Side-chain changes in a nanobody against Hsp15

The target is Hsp15, a heat shock protein from Alphaproteobacteria. The site on it spans a short helix and the neighboring strands and loops, where acidic side chains lie beside hydrophobic ones.

Target sequence: MDKWLWQARFFKTRSLAARQVSAGHVRVNATKITKASTQISPGDVLTFPQGNTIRVVKIDALAKRRGPAPEAQTLYIDMTPEAAPQSPRVGPRPTKKDRRDLDAFRED

Starting nanobody (VHH) sequence: QVQLQESGGGLVQPGGSLRLSCAASGTSSLYYQSGWYRQAPGKERELVASINRYDSTYYAESVEGRFTISRDNVKNTLYLQMNSLKPEDTAMYYCRDRYTNSWGQGTQVTVSS

Predicted starting complex, target first:
């Protein structure tokens, strides 16, 4: 499982992917999994946090290599709900003042 | 049930162009992830181009720079613009809705002098 998450480019390193699984952050078909080497197959649905969102993806293929991002995106179908609102981060990591200015601009 | 229908194939000379279309109807949707595949006689079916729900695209190395995938979500139609065609592009071309795992019946593309 950790290898596939890394090959699909959800995490920068395989070690980071393994840590997310071991921390109990990944579900396979709604079941929490903590063994990073857990076997997965096409048709399995993975649920996991990535940044400020919870990703829901269906495995379409197992990878033979970690290819470029366009190739990696062919390994899965992204079913993450569109209606989940999120506050996107813009540009480099902001300072405390930059966050205050940004919040004032986005005032609803 | 077949709910994808390809069109636009045919015979063309090397260097020519074709535009394939795939109309989705019924329960089929090109929204999540869809793509074009091809199968030449005696070869395995291969992914040629794919587009996901965010309009991110993929192309096989053999067609990159020559083929362009696009989608019209209002018409529920997938397109493949094929330029600078080579004899090696001769194959049956299939549309696939990857979310439902639905396939079209295919359209023949033949590139010969």

Every structure and effect on binding here is computed, not measured. Residues are numbered sequentially along each chain, not by an antibody scheme.

At the start, the nanobody's CDR2 loop reaches from the target helix at Pro70 to target Asp78. CDR1 lies over target Gln73 and Ile77, and CDR3 meets target Asp60, Thr74 and Met79. Each trial mutates the nanobody, starting from the best design so far and comparing the result with it.

1. In CDR2, Arg53 goes to Asn and Tyr54 to Phe. Both original residues rest on target Asp78; the tyrosine hydrogen-bonds to it, and the arginine to the backbone of target Asp78 and Thr80. The variant is a poorer predicted binder and is dropped. It has no reliable pose, so lost hydrogen bonding is only a plausible cause.

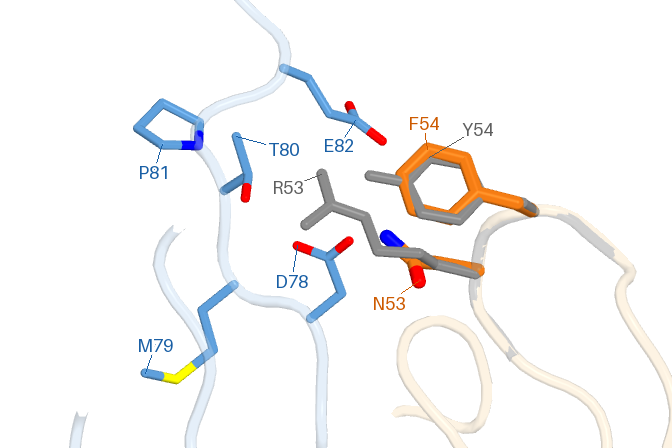
Arg53 to Asn and Tyr54 to Phe, overlaid on the earlier pose, with old side chains gray, new ones orange and target Asp78 through Glu82 blue. Dashes in these pictures mark polar contacts in a single prediction; a bond that most other predictions lack is treated as absent in the text.

2. Leu30 to Phe in CDR1 accompanies Arg98 to Leu in CDR3. Leu30 has no lasting contact, while Arg98 forms a salt bridge with target Asp60 and a hydrogen bond to the backbone of target Thr74. The pair is predicted to strengthen binding and is kept. Leu98 lies against target Asp60 and Ile77, and Phe30 stays unengaged. Nonpolar packing may offset the lost polar bonds, but neither mutation can be credited alone.

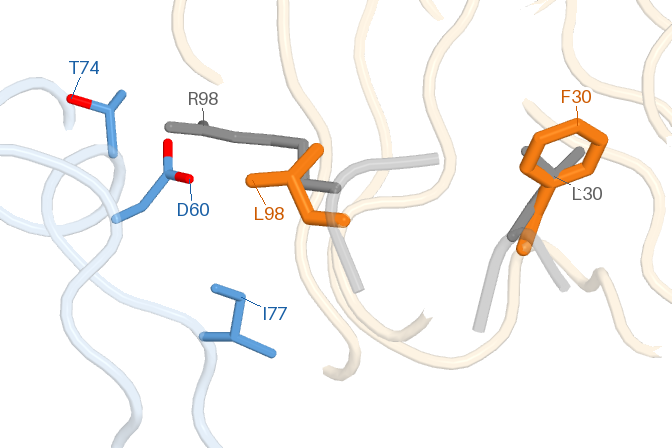
Arg98 to Leu and Leu30 to Phe, with target Asp60, Thr74 and Ile77.

3. Asn101, a CDR3 residue with no consistent target partner, changes to Asp. Predicted binding is about the same, and Asn101 stays. The pose shifts, but the aspartate finds no partner either, which may be why its charge matters little.

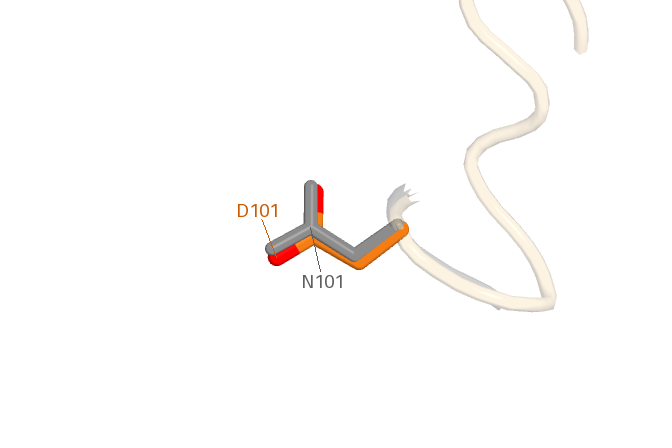
Asn101 to Asp, with no target residue close enough to draw.

4. Leu98, resting on target Asp60 and Ile77, changes to Lys. The modelled interaction gets stronger, and Lys98 is carried forward. It keeps that packing and restores the Asp60 salt bridge and the bond to the target Thr74 backbone. Nanobody Gln33 trades its contact with target Ile77 for a hydrogen bond to the target Tyr76 backbone. Lysine probably suits this spot because it combines a hydrocarbon stem with a charged tip.

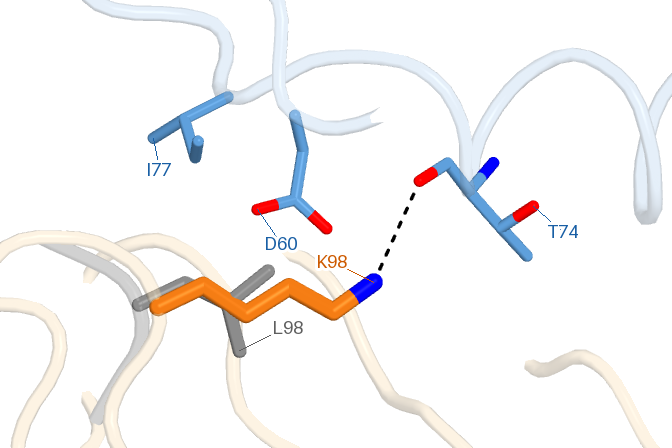
Leu98 to Lys beside target Asp60, Thr74 and Ile77.

5. Ser56 to Asp in CDR2 comes with Tyr99 to Leu in CDR3. The serine grazes target Gln73, and the tyrosine lies on target Met79. The combination is computed to be favorable, and both mutations are kept. Leu99 still meets Met79, and its backbone hydrogen-bonds to target Lys58, while Asp56 remains marginal. Nanobody Asn52 gains a hydrogen bond to target Gln73, and Gln33 regains its packing against target Ile77. The benefit may come from this broader settling of the loops.

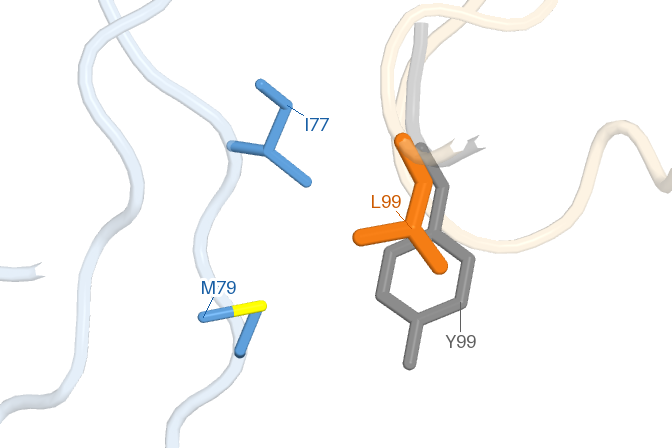
Tyr99 to Leu near target Ile77 and Met79.

6. Tyr31 to Arg in CDR1 is paired with Tyr58 to Phe in CDR2. Tyr31 hydrogen-bonds to target Glu82, and Tyr58 covers Pro70, Glu71 and Thr74 of the target helix. The modelled interaction is essentially unchanged, so neither is adopted. Arg31 holds no steady contact, whereas Phe58 covers the same patch. This suggests that the Glu82 bond and the Tyr58 hydroxyl are dispensable.

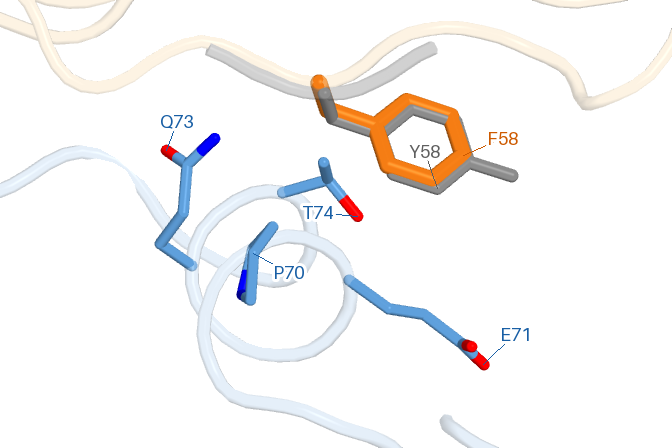
Tyr58 to Phe with target Pro70, Glu71, Gln73 and Thr74.

7. Arg53 changes to Gly. By now the arginine forms a salt bridge with target Asp78, besides its packing and backbone hydrogen bonds. This variant is predicted to bind far worse and is discarded. It cannot be placed confidently on the target. Removing the side chain probably removes an anchor, and glycine may also loosen CDR2.

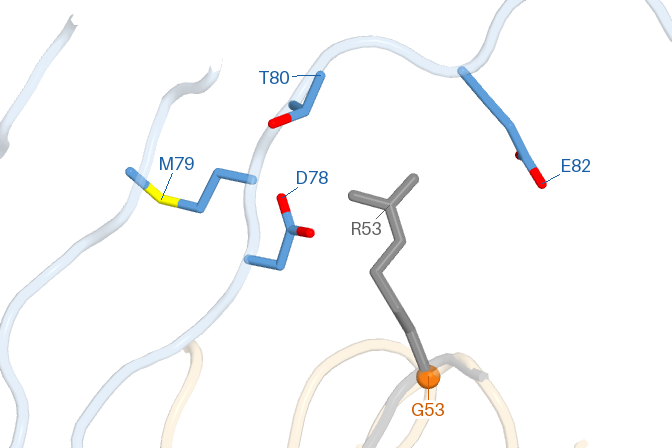
Arg53 to Gly, overlaid on the earlier pose near target Asp78 and Thr80.

8. Gln33 to Ser in CDR1 joins Leu99 to Phe. Gln33 bonds to the backbone of target Gln73 and Tyr76 and touches Ile77; Leu99 contacts target Lys58 and Met79. The result is computed to be roughly neutral and is not kept. Ser33 retains only the Ile77 contact, and Phe99 does what leucine did. Either the glutamine's bonds add little or the larger ring compensates for them.

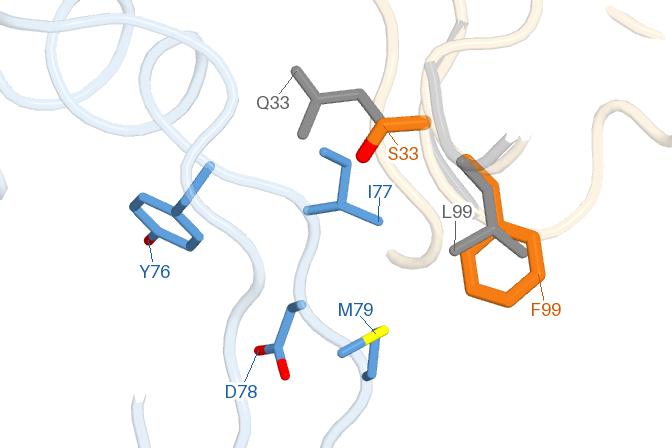
Gln33 to Ser and Leu99 to Phe, with target Tyr76 through Met79.

9. Gln33 goes to Leu and Tyr54 to His. The glutamine bonds to the target backbone, and the tyrosine both presses on and hydrogen-bonds to target Asp78. The modelled interaction gets much weaker, and both are rejected. Leu33 keeps only its packing on target Ile77, and His54 only its hydrogen bond. Nanobody Asp56 settles against target Gln73, but Asn52 and Lys98 lose their hydrogen bonds and Arg53 its salt bridge. The disturbance seems to spread through the polar network, and either mutation could cause it.

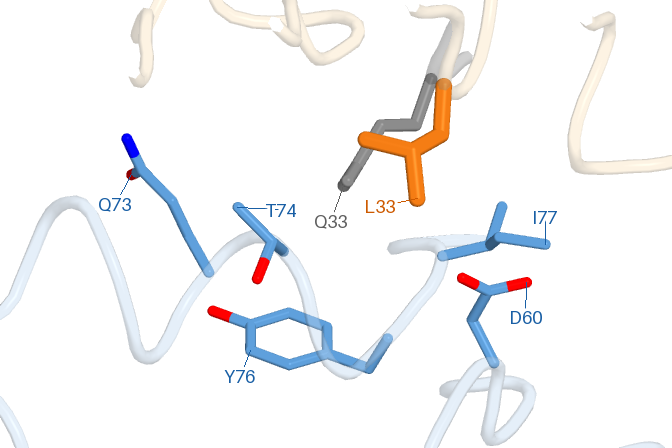
Gln33 to Leu among target Asp60, Gln73, Thr74, Tyr76 and Ile77.

10. Arg53, which holds target Asp78 and Thr80, changes to Tyr. The mutation is predicted to weaken binding greatly, so arginine stays. No dependable pose emerges. Bulk evidently does not substitute for a flexible, positively charged hydrogen-bond donor.

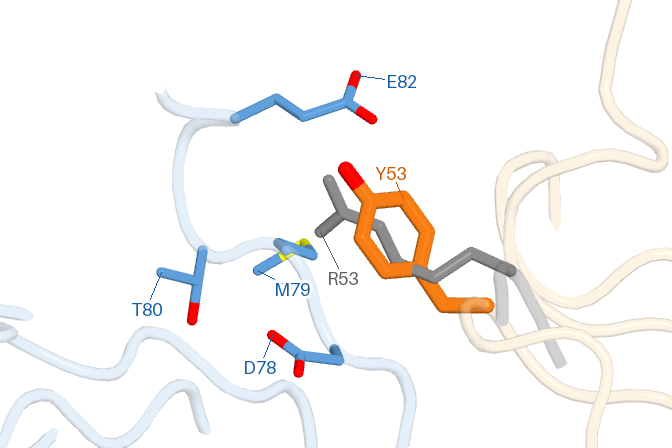
Arg53 to Tyr, overlaid on the earlier pose near target Asp78 and Thr80.

11. Tyr32, lying across target Ile77 and Met79 from CDR1, changes to Phe. Predicted binding hardly moves, and tyrosine is retained. Phe32 makes the same contacts, so the ring appears to do the work without the hydroxyl.

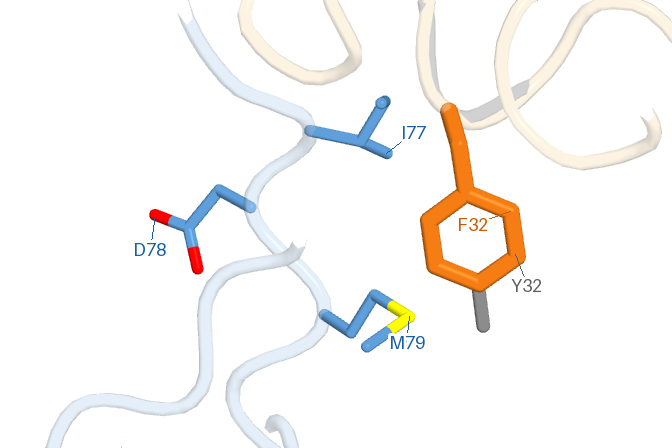
Tyr32 to Phe beside target Ile77, Asp78 and Met79.

12. Asp56 to Arg is combined with Tyr58 to Thr. Asp56 brushes target Gln73, and Tyr58 sits on the target helix. This is a much poorer predicted binder and is set aside. Arg56 remains peripheral. Thr58 touches target Pro70 and Thr74 and bonds to the Pro70 backbone, but misses Glu71, and nanobody Asn52 loses its bond to target Gln73. Losing the broad ring is a likely cause, though the charge reversal may contribute.

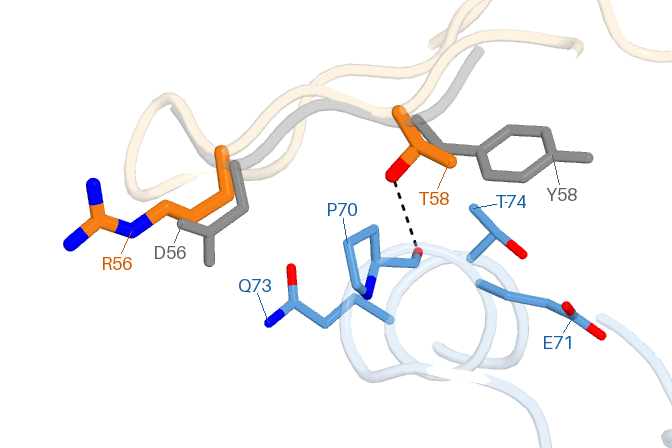
Tyr58 to Thr and Asp56 to Arg, with target Pro70, Glu71, Gln73 and Thr74.

13. Tyr32, on target Ile77 and Met79, changes to Ile. This is computed to be strongly unfavorable and is not kept. Ile32 only skims target Ile77 and Asp78, and nanobody Gln33, Asn52 and Arg53 all give up contacts. Since phenylalanine is tolerated, the position seems to need a ring's reach and flat shape as well as hydrophobicity.

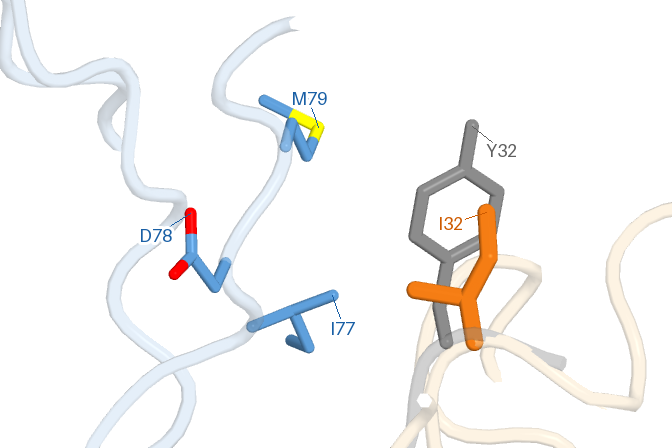
Tyr32 to Ile beside target Ile77, Asp78 and Met79.

14. Lys98, which engages target Asp60, Thr74 and Ile77, changes to Gly. The variant is predicted to bind worse, and lysine remains. Gly98 scarcely reaches Ile77, while nanobody Gln33 switches its bonding from the backbone of target Gln73 and Tyr76 to that of Thr74. The loss of packing and charge together probably explains the decline.

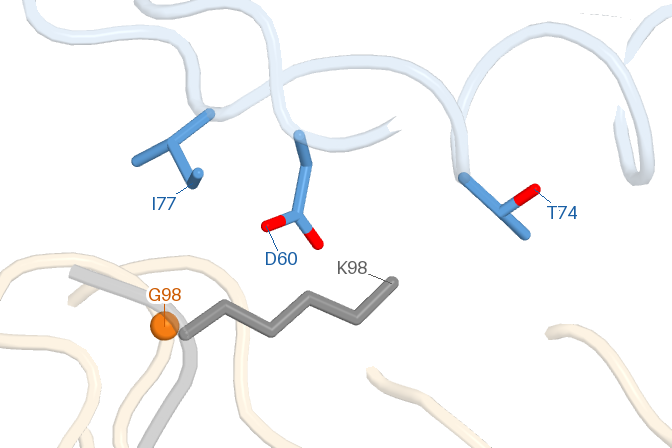
Lys98 to Gly beside target Asp60, Thr74 and Ile77.

15. Tyr31 to Met comes with Arg53 to Glu. Tyr31 bonds to target Glu82, and Arg53 to target Asp78 and Thr80. The modelled interaction gets far weaker, and the pair is dropped. The pose is uncertain, but glutamate would plausibly be repelled by Asp78. Earlier trials point to position 53 more than 31, although this one does not separate them.

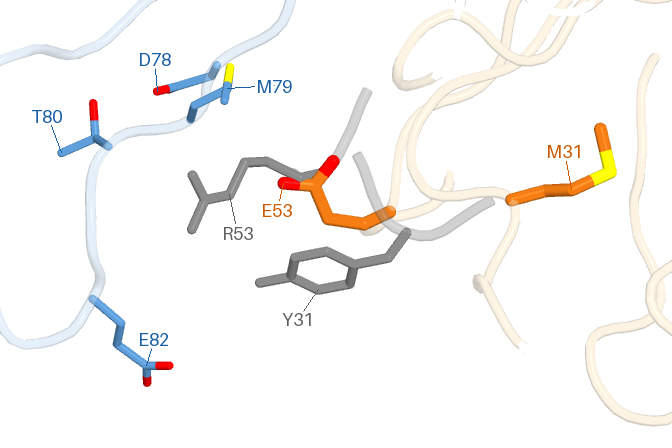
Arg53 to Glu and Tyr31 to Met, with target Asp78, Met79, Thr80 and Glu82.

16. Arg53 goes to Gln and, in CDR3, Arg96 to Tyr. These arginines form salt bridges with target Asp78 and Asp60, respectively. Together the mutations are predicted to weaken binding sharply, and neither is kept. No trustworthy pose is found. Lost charge pairing is the likely reason, with the share due to Arg96 unknown.

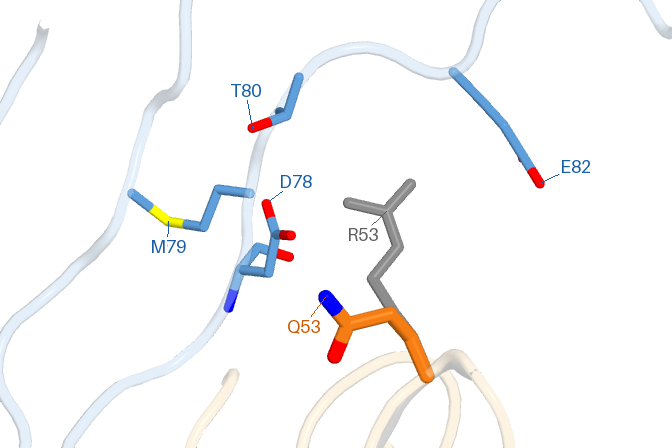
Arg53 to Gln, overlaid on the earlier pose near target Asp78 and Thr80.

17. In CDR2, Ser50 goes to Thr and Asn52 to Tyr. Ser50 lightly touches target Gln73 and Thr74, and Asn52 hydrogen-bonds to Gln73. The variant is a far poorer predicted binder and is discarded. Larger side chains may crowd the target helix, but there is no reliable pose to confirm this.

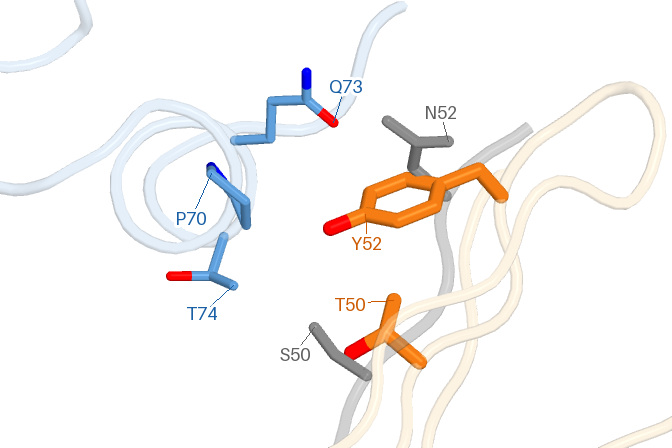
Asn52 to Tyr and Ser50 to Thr, with target Pro70, Gln73 and Thr74.

The best design overall comes from trial 5 and differs from the start by Leu30 to Phe, Ser56 to Asp, Arg98 to Lys and Tyr99 to Leu. It is predicted to bind far better than the starting nanobody, with moderate confidence in the modelled interface.

Final sequence: QVQLQESGGGLVQPGGSLRLSCAASGTSSFYYQSGWYRQAPGKERELVASINRYDDTYYAESVEGRFTISRDNVKNTLYLQMNSLKPEDTAMYYCRDKLTNSWGQGTQVTVSS

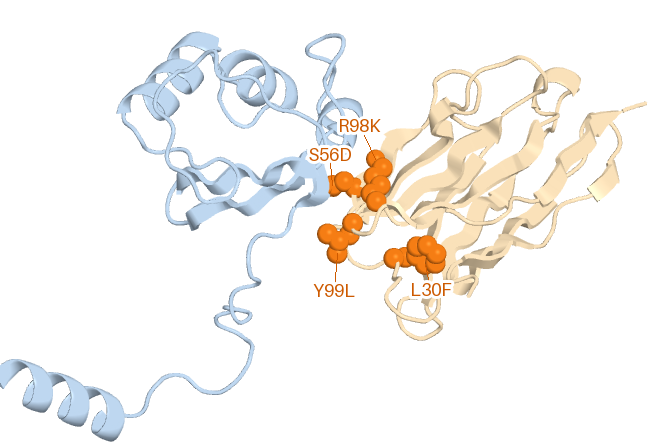
The final complex, with the target pale blue, the nanobody pale orange and the side chains that differ from the start as orange spheres.

The predictions favor a binder that meets this target's aspartates with positive charge. Arg53 at target Asp78 is the clearest case, followed by Lys98 at target Asp60. Arg96 also pairs with Asp60, though it is never tested alone. The predictions also favor an aromatic ring at nanobody position 32, over target Ile77 and Met79, and probably another at 58, against the helix. Tyrosine or phenylalanine serves at either. Nanobody position 99 accepts leucine or phenylalanine against target Met79, and positions 31 and 101 appear tolerant.

The changes to avoid, by these predictions, are replacing Arg53, trading the ring at 32 for a branched side chain and removing the side chain at 98. Paired mutations also argue against enlarging Ser50 and Asn52 together, combining Leu33 with His54, or combining Arg56 with Thr58.